The target was the DprA winged helix domain-containing protein from Acidithiobacillus.

Target sequence: MDRLTLQDRDRVIACLRAGPMTVAEISKQLHLSASRINNIILDMERHSQVHALRCVKSIRGHPVNLWALKTIPLEHTQ

Starting antibody Fv, with heavy (HC) and light (LC) chains each numbered sequentially: VH: EVQLVQSGAEVKKPGESLKISCKGSGYTYTIYFMHWVRQAPGQRLEWMGSILSDTGNPAYNQKFKDRFVFSLDTSVSTAYLQISSLKAEDTAVYYCARQPSIEDIYWGQGTTVTVSS VL: DIQMTQSPSSVSASVGDRVTITCSASQGIGKYLNWYQQKPGKAPKLLIYHASYLQSGVPSRFSGSGSGTDFTLTISSLQPEDFATYYCQYNGASSRTFGGGTKLEIK

In silico complex, binder last:
Amino acid sequence: MDRLTLQDRDRVIACLRAGPMTVAEISKQLHLSASRINNIILDMERHSQVHALRCVKSIRGHPVNLWALKTIPLEHTQ
Amino acid sequence: EVQLVQSGAEVKKPGESLKISCKGSGYTYTIYFMHWVRQAPGQRLEWMGSILSDTGNPAYNQKFKDRFVFSLDTSVSTAYLQISSLKAEDTAVYYCARQPSIEDIYWGQGTTVTVSS
Amino acid sequence: DIQMTQSPSSVSASVGDRVTITCSASQGIGKYLNWYQQKPGKAPKLLIYHASYLQSGVPSRFSGSGSGTDFTLTISSLQPEDFATYYCQYNGASSRTFGGGTKLEIK
Repeated sequence: MDRLTLQDRDRVIACLRAGPMTVAEISKQLHLSASRINNIILDMERHSQVHALRCVKSIRGHPVNLWALKTIPLEHTQ
Repeated sequence: EVQLVQSGAEVKKPGESLKISCKGSGYTYTIYFMHWVRQAPGQRLEWMGSILSDTGNPAYNQKFKDRFVFSLDTSVSTAYLQISSLKAEDTAVYYCARQPSIEDIYWGQGTTVTVSS
Repeated sequence: DIQMTQSPSSVSASVGDRVTITCSASQGIGKYLNWYQQKPGKAPKLLIYHASYLQSGVPSRFSGSGSGTDFTLTISSLQPEDFATYYCQYNGASSRTFGGGTKLEIK
């Protein structure tokens, strides 16, 4: 995995830390192609880092996944 | 300590414009969403949209895609909300909220905007 | 967009009472729901994130539960400082809908 892909993966994670997003939403926010975001998401899913929370409709009405981090980081004690 | 300090209260007439600032301080260098949330008198909180610190790209709630512009100047850690063609229904308290993660949400003190003729 | 329906719109209660506030989402949202407390003239304060996690510094008398479409905030024994308005919020990155609020008033 090259350095640019690792940087973009961290940016995708940062977006998903704030809540679930579609590939199209991440692509728009990061100004990266949907193909690149989809490849990152599929790799993360393969490593159990993300999951499809539910299916939603795109602007064109097609079913698309709403992606979420599989584990929510809990870095402070309550 | 993360702090968000917003610009002062505004009293405006219909048709005028305004720009609210939201200056952040504290630990600085993470990717975060800056949200804008408004609350009209006696009404619920209403999410207007956000701007991503990484790209400066805004995402608007469809209700607020007209007349409302978000911007971010990372060199001075300041987010801005610009409202044009003010209407009486824009009377509200406007909040900024910085969110690097689902558990970390930091709110500004709010800016009261009154639009009356 | 996700609609959040919060109930009741107001509740009158005494110090020491147990209070339950509910929130329903129009579609399944997993556990992506926050609870906020807001006092007059103040910004909202995060109480509960991800449906059930207590935010740092929030007293243990507050608890949240639920998943999917139905969520509950419970205050086990009301204190004088708990009289406020409470909001649930779906916290999707591009859709962050607030409930209508529940005003908790002293009886």

All structures and outcomes here came from computed predictions, not experiments.

## Variant 1

The HC P100A/E103N and LC G30T variant was predicted to bind more strongly than the starting design and became the current lead. In CDR-H3, A100 grazed target A14 and R17 as proline had, while N103 kept only the glutamate's faint contact with target P73. LC T30, like glycine, brushed target L53. Such small changes did not explain the gain.

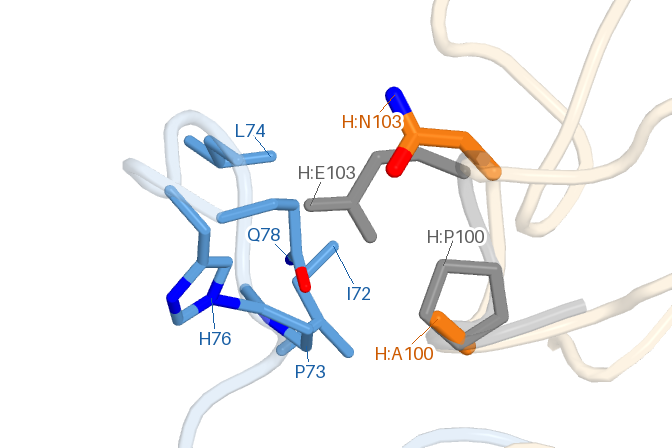
HC E103N/P100A near target I72, P73 and H76, with old side chains gray, new ones orange and target residues blue. Throughout, dashed lines are the polar contacts of just the one model drawn; a bond that most other predictions lack is treated as absent in the text.

## Variant 2

For HC F33Y/L52F/I102Y, expected binding was far weaker than the current lead's. Y33 hydrogen-bonded to the backbone of target C15 but left Q29, and F52 and Y102 each reached more of the target. However, HC I31 lost target R11, and HC N57 lost a hydrogen bond to target Q29. The added bulk may have disturbed the neighboring contacts.

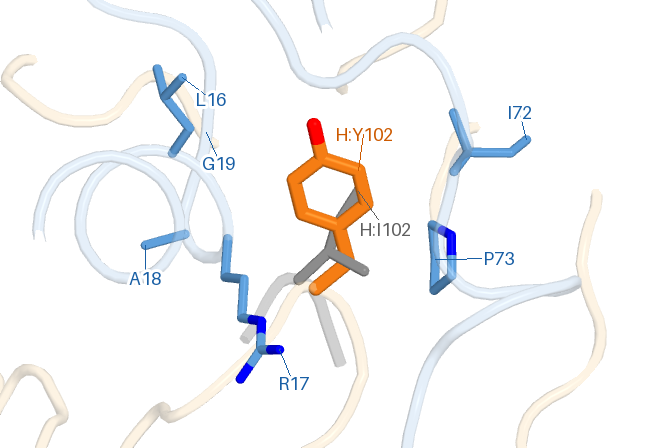
HC I102Y with target R17, A18, G19, I72 and P73.

## Variant 3

The HC S50Y/I102V and LC Y53R variant lost much of its predicted affinity. No reliable binding arrangement emerged, so the cause stayed unclear. The edits enlarged a serine near target Q29, shortened an isoleucine lying against target P73, and put a charge where tyrosine had met the hydrophobic target L74.

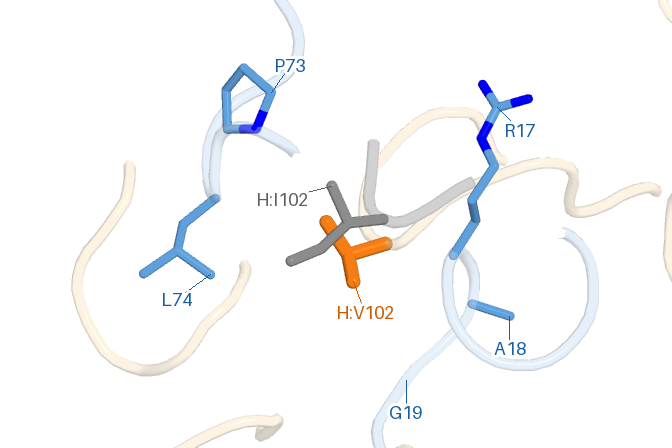
HC I102V with target R17, A18 and P73.

## Variant 4

With HC S101D and LC S95L, predicted affinity increased, and both edits were carried forward. Serine had only skimmed target R17, whereas D101 rested against it. Opposite charges may have helped, although no salt bridge appeared. HC T55 and N57 also gained target H31. LC position 95 made no consistent contact before or after, but an indirect contribution remained possible.

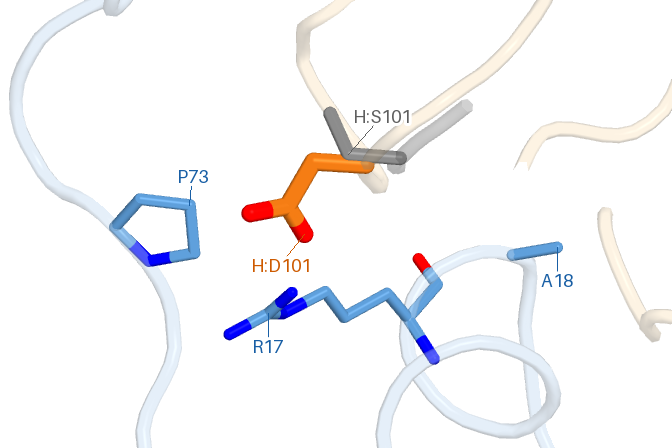
HC S101D with target R17, A18 and P73.

## Variant 5

The computed verdict on HC D101S and LC G28D was unfavorable. The restored serine still touched target R17, and LC D28 kept glycine's backbone hydrogen bond to target R54. Elsewhere, hydrogen bonds formed, but CDR-H3 lost packing against target I72 and P73. The decline fitted a preference for aspartate at HC 101, without isolating it.

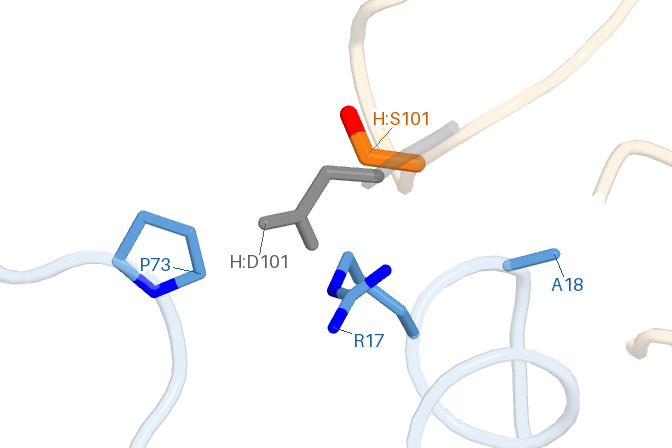
HC D101S with target R17, A18 and P73.

## Variant 6

The HC Q99T and LC Y90K variant was predicted to bind far less strongly. HC Q99 had leaned on target A18, and LC Y90 had lightly touched target P20, R54 and L66. The variant could not be placed confidently on the target. A shorter HC side chain or a lysine near target R54 might have been responsible.

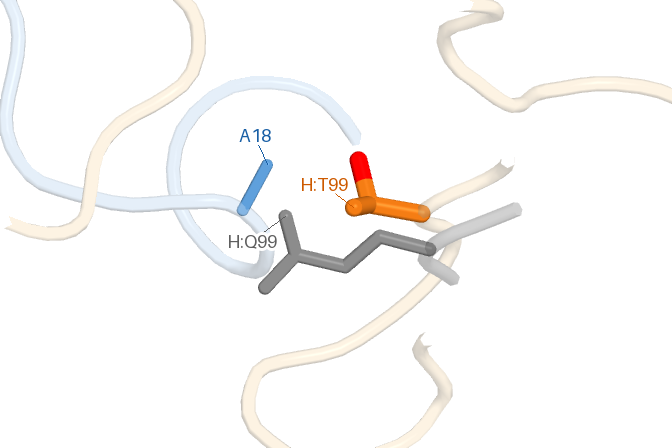
HC Q99T with target A18.

## Variant 7

For LC Y53L, expected binding was on par with the current lead's, and the edit was not kept. Leucine in CDR-L2 preserved the tyrosine's contact with target L74, though both it and LC Y49 lost target I72. A nonaromatic hydrophobic side chain apparently sufficed here.

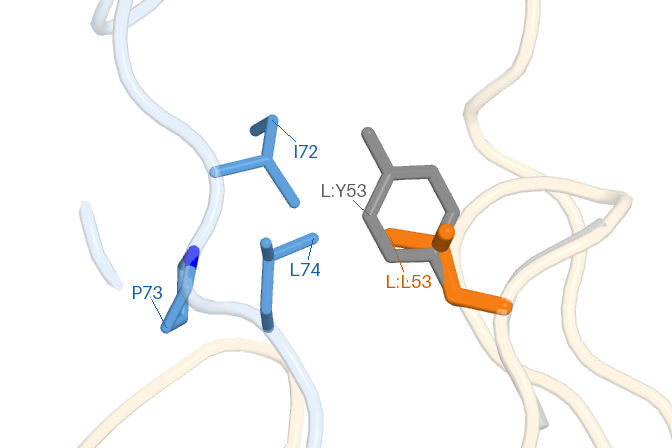
LC Y53L with target I72, P73 and L74.

## Variant 8

The LC Y32M variant lost predicted affinity. This CDR-L1 tyrosine had covered target P20, L53 and A68, whereas methionine only grazed P20 and L66. The binder shifted, and HC L52 and T55 lost their hold on target Q29. A broad, rigid ring seemed to seat the antibody on this nonpolar patch better than a flexible chain.

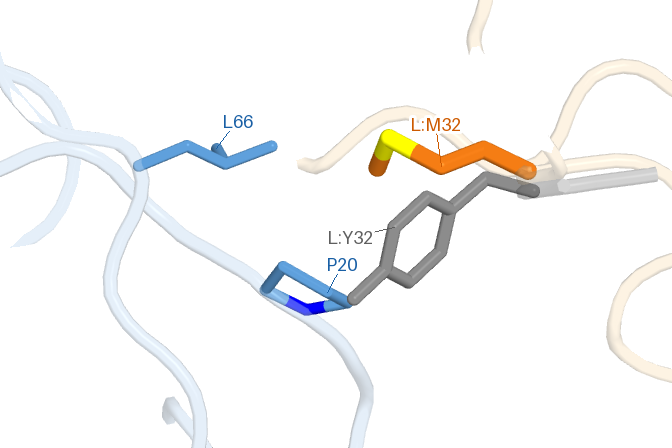
LC Y32M with target P20 and L66, the old binder overlaid on the new pose.

## Variant 9

As a result of HC L52N and LC T30S/G92I, modelled affinity fell sharply. HC N52 traded packing against target Q29 for a hydrogen bond, and LC S30 loosened the contact with target L53. LC I92 gained packing on target P20 and L66, while LC Y49 lost target I72 and P73. The new contacts apparently did not offset the losses.

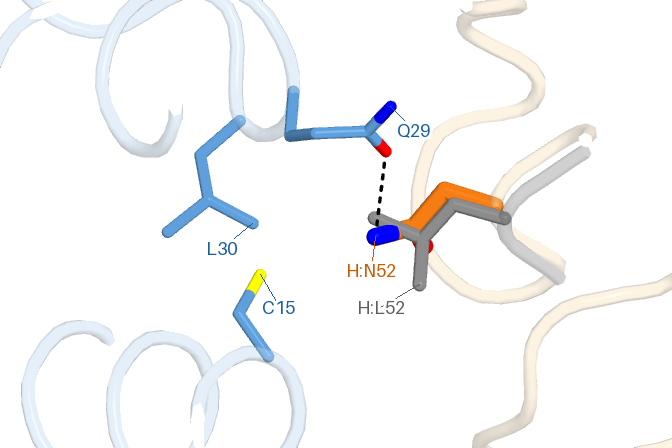
HC L52N with target C15, Q29 and L30.

## Variant 10

HC D101Y with LC G28P was predicted to be detrimental. Tyrosine kept target R17 and extended to P73 and H76, but offered no negative charge. Proline, which has no backbone NH and restricts loop shape, lost the hydrogen bond to target R54. Either edit could have accounted for the decline.

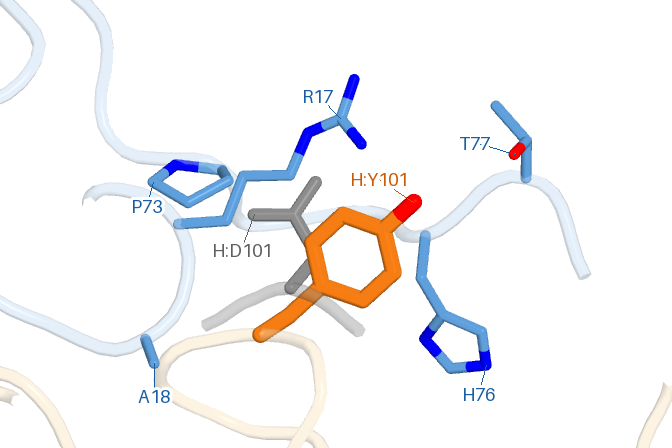
HC D101Y with target R17, P73 and H76.

## Variant 11

The HC D101L variant was predicted to bind less strongly. Leucine touched target P73 and E75 as well as R17, while CDR-H2 lost packing against target R11 and H31. This single edit indicated that aspartate was preferred despite its smaller footprint. Charge complementarity with target R17 would fit the serine, tyrosine and leucine results alike.

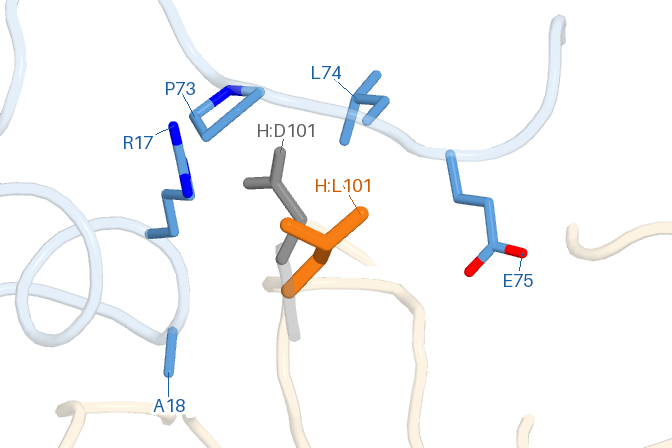
HC D101L with target R17, P73 and E75.

## Variant 12

For LC G92E, expected binding was stronger, and this variant became the current lead. Glycine in CDR-L3 had merely brushed target G19 and P20. Glutamate reached V56 on a target strand, presumably through its nonpolar stem. LC Y32 also gained target I72 and HC N57 bonded to the backbone of target Q29, although some other packing was lost.

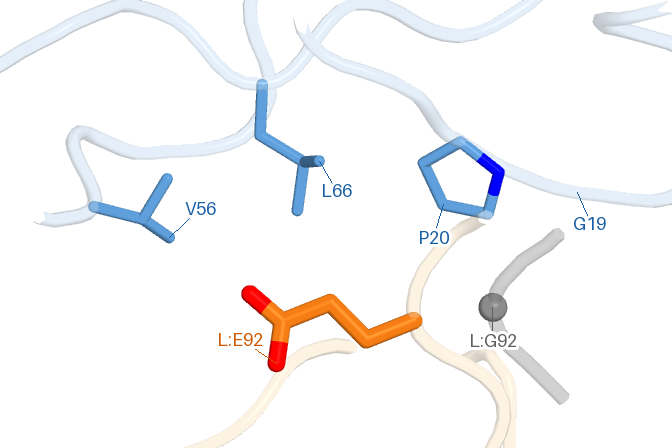
LC G92E with target G19, P20, V56 and L66.

## Variant 13

The HC F33I/Y106L variant lost a great deal of predicted affinity. F33 in CDR-H1 had sat against C15 and A18 on a target helix, which isoleucine scarcely reached. L106 gave up a faint contact with target Q78. Losing the flat ring against those small helix residues looked the likelier cause, though it was not tested alone.

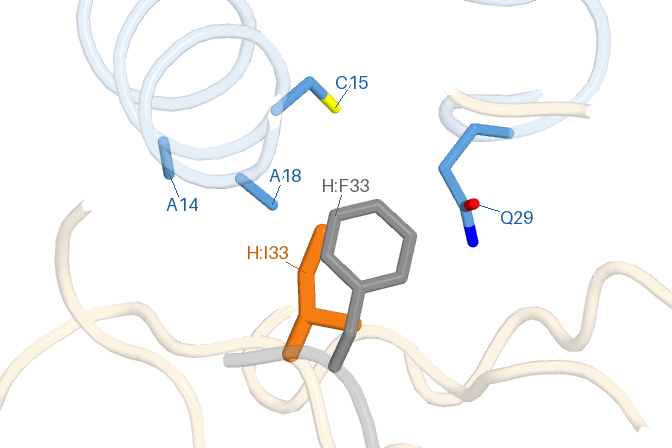
HC F33I with target A14, C15 and A18.

## Variant 14

With HC Q99L and LC G28Y, predicted affinity dropped steeply. HC L99 made weaker contact with target A18 than glutamine had, and LC Y28 lost glycine's slight contact with target R54. The binder moved, breaking CDR-H2 hydrogen bonds to target K28 and Q29. More hydrophobic side chains had not produced a closer fit.

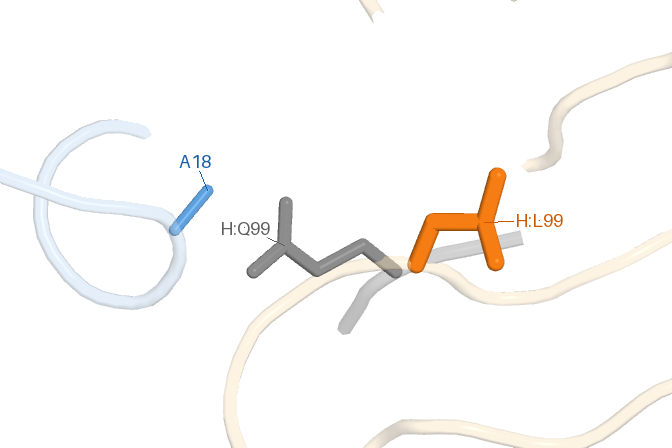
HC Q99L with target A18.

## Variant 15

The computed verdict on HC F33V/D101S and LC E92S was strongly unfavorable. No dependable complex was predicted, leaving no new contacts to compare. The edits removed the ring against target C15 and A18, the acid beside target R17 and the side chain reaching target V56, so several losses may have compounded.

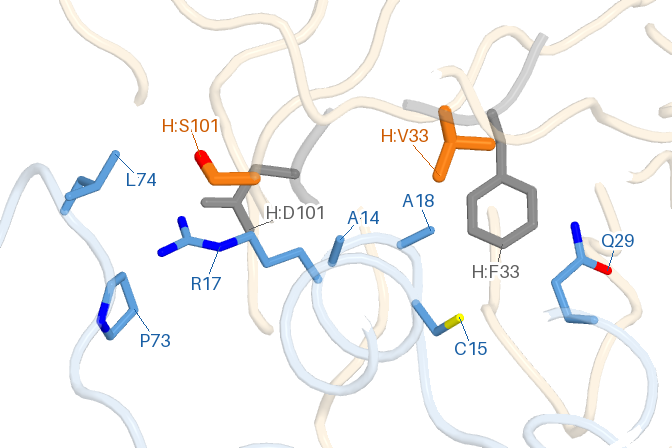
HC F33V/D101S with target C15, R17 and A18.

## Variant 16

The LC R96Y variant was predicted to bind about as strongly as the current lead, which stayed in place. Arginine had hydrogen-bonded to the backbone of target A18, whereas tyrosine only skimmed that residue. LC Y32 picked up target G19. The arginine's bond therefore appeared dispensable, or its loss was compensated.

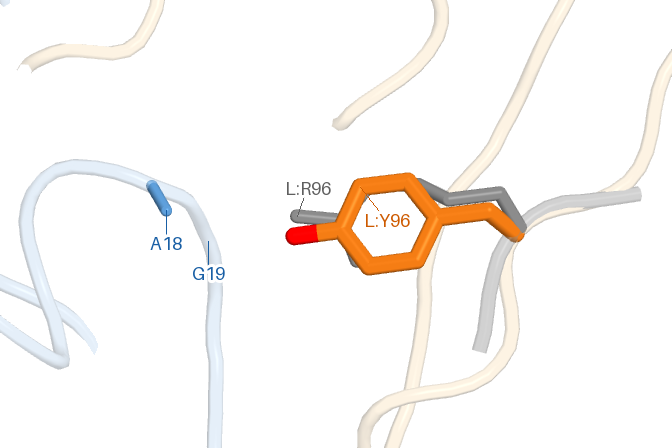
LC R96Y with target A18 and G19.

## Variant 17

For HC D104T and LC Y32L, expected binding was much weaker. HC T104 lost the aspartate's contact with target H76. LC L32 kept target P20 and gained L74 but left L53, A68 and I72. Together with the methionine result, this suggested that hydrophobicity alone could not replace the tyrosine, though the HC edit may also have mattered.

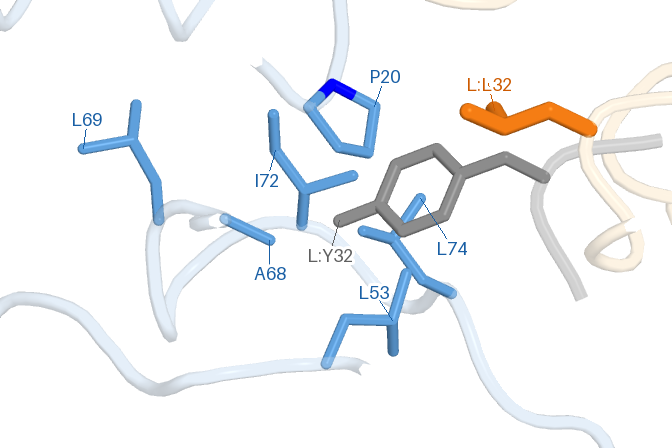
LC Y32L with target P20, L53, A68, I72 and L74.

## The final design

The best design was variant 12, carrying HC P100A/S101D/E103N and LC G30T/G92E/S95L. It had a confidently modelled interface and was predicted to bind far better than the starting antibody.

Final sequences: VH: EVQLVQSGAEVKKPGESLKISCKGSGYTYTIYFMHWVRQAPGQRLEWMGSILSDTGNPAYNQKFKDRFVFSLDTSVSTAYLQISSLKAEDTAVYYCARQADINDIYWGQGTTVTVSS VL: DIQMTQSPSSVSASVGDRVTITCSASQGITKYLNWYQQKPGKAPKLLIYHASYLQSGVPSRFSGSGSGTDFTLTISSLQPEDFATYYCQYNEASLRTFGGGTKLEIK

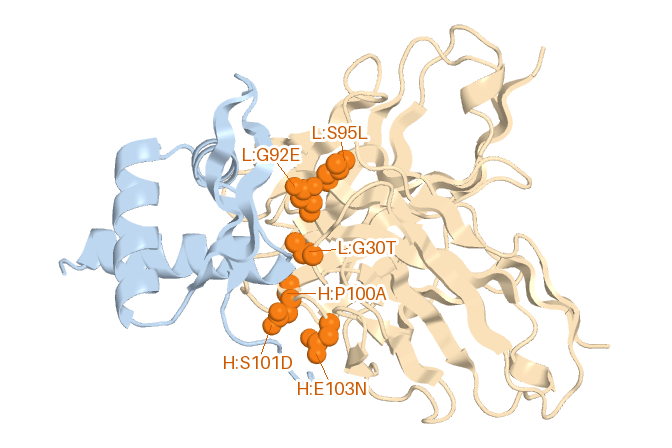
The final complex, with the target pale blue, the binder pale orange and the changed side chains as orange spheres.

On this target, the predictions favored an aromatic ring at LC 32 over target P20, L53, A68 and I72, aspartate at HC 101 beside target R17, and glutamate at LC 92 reaching target V56. Less directly, they supported phenylalanine at HC 33 against target C15 and A18, and glutamine at HC 99 against A18.

The best design also retained HC D54's salt bridge to target R11, backbone pairing between HC I102 and target R17, and hydrogen bonds from the small polar HC T55 and N57 to the backbone around target K28 and Q29. LC 53 tolerated leucine, and LC 96 tolerated tyrosine.

The predictions argued against aliphatic replacements for LC Y32 or HC F33, against removing the acid at HC 101, and against enlarging several interface side chains at once merely to add contacts.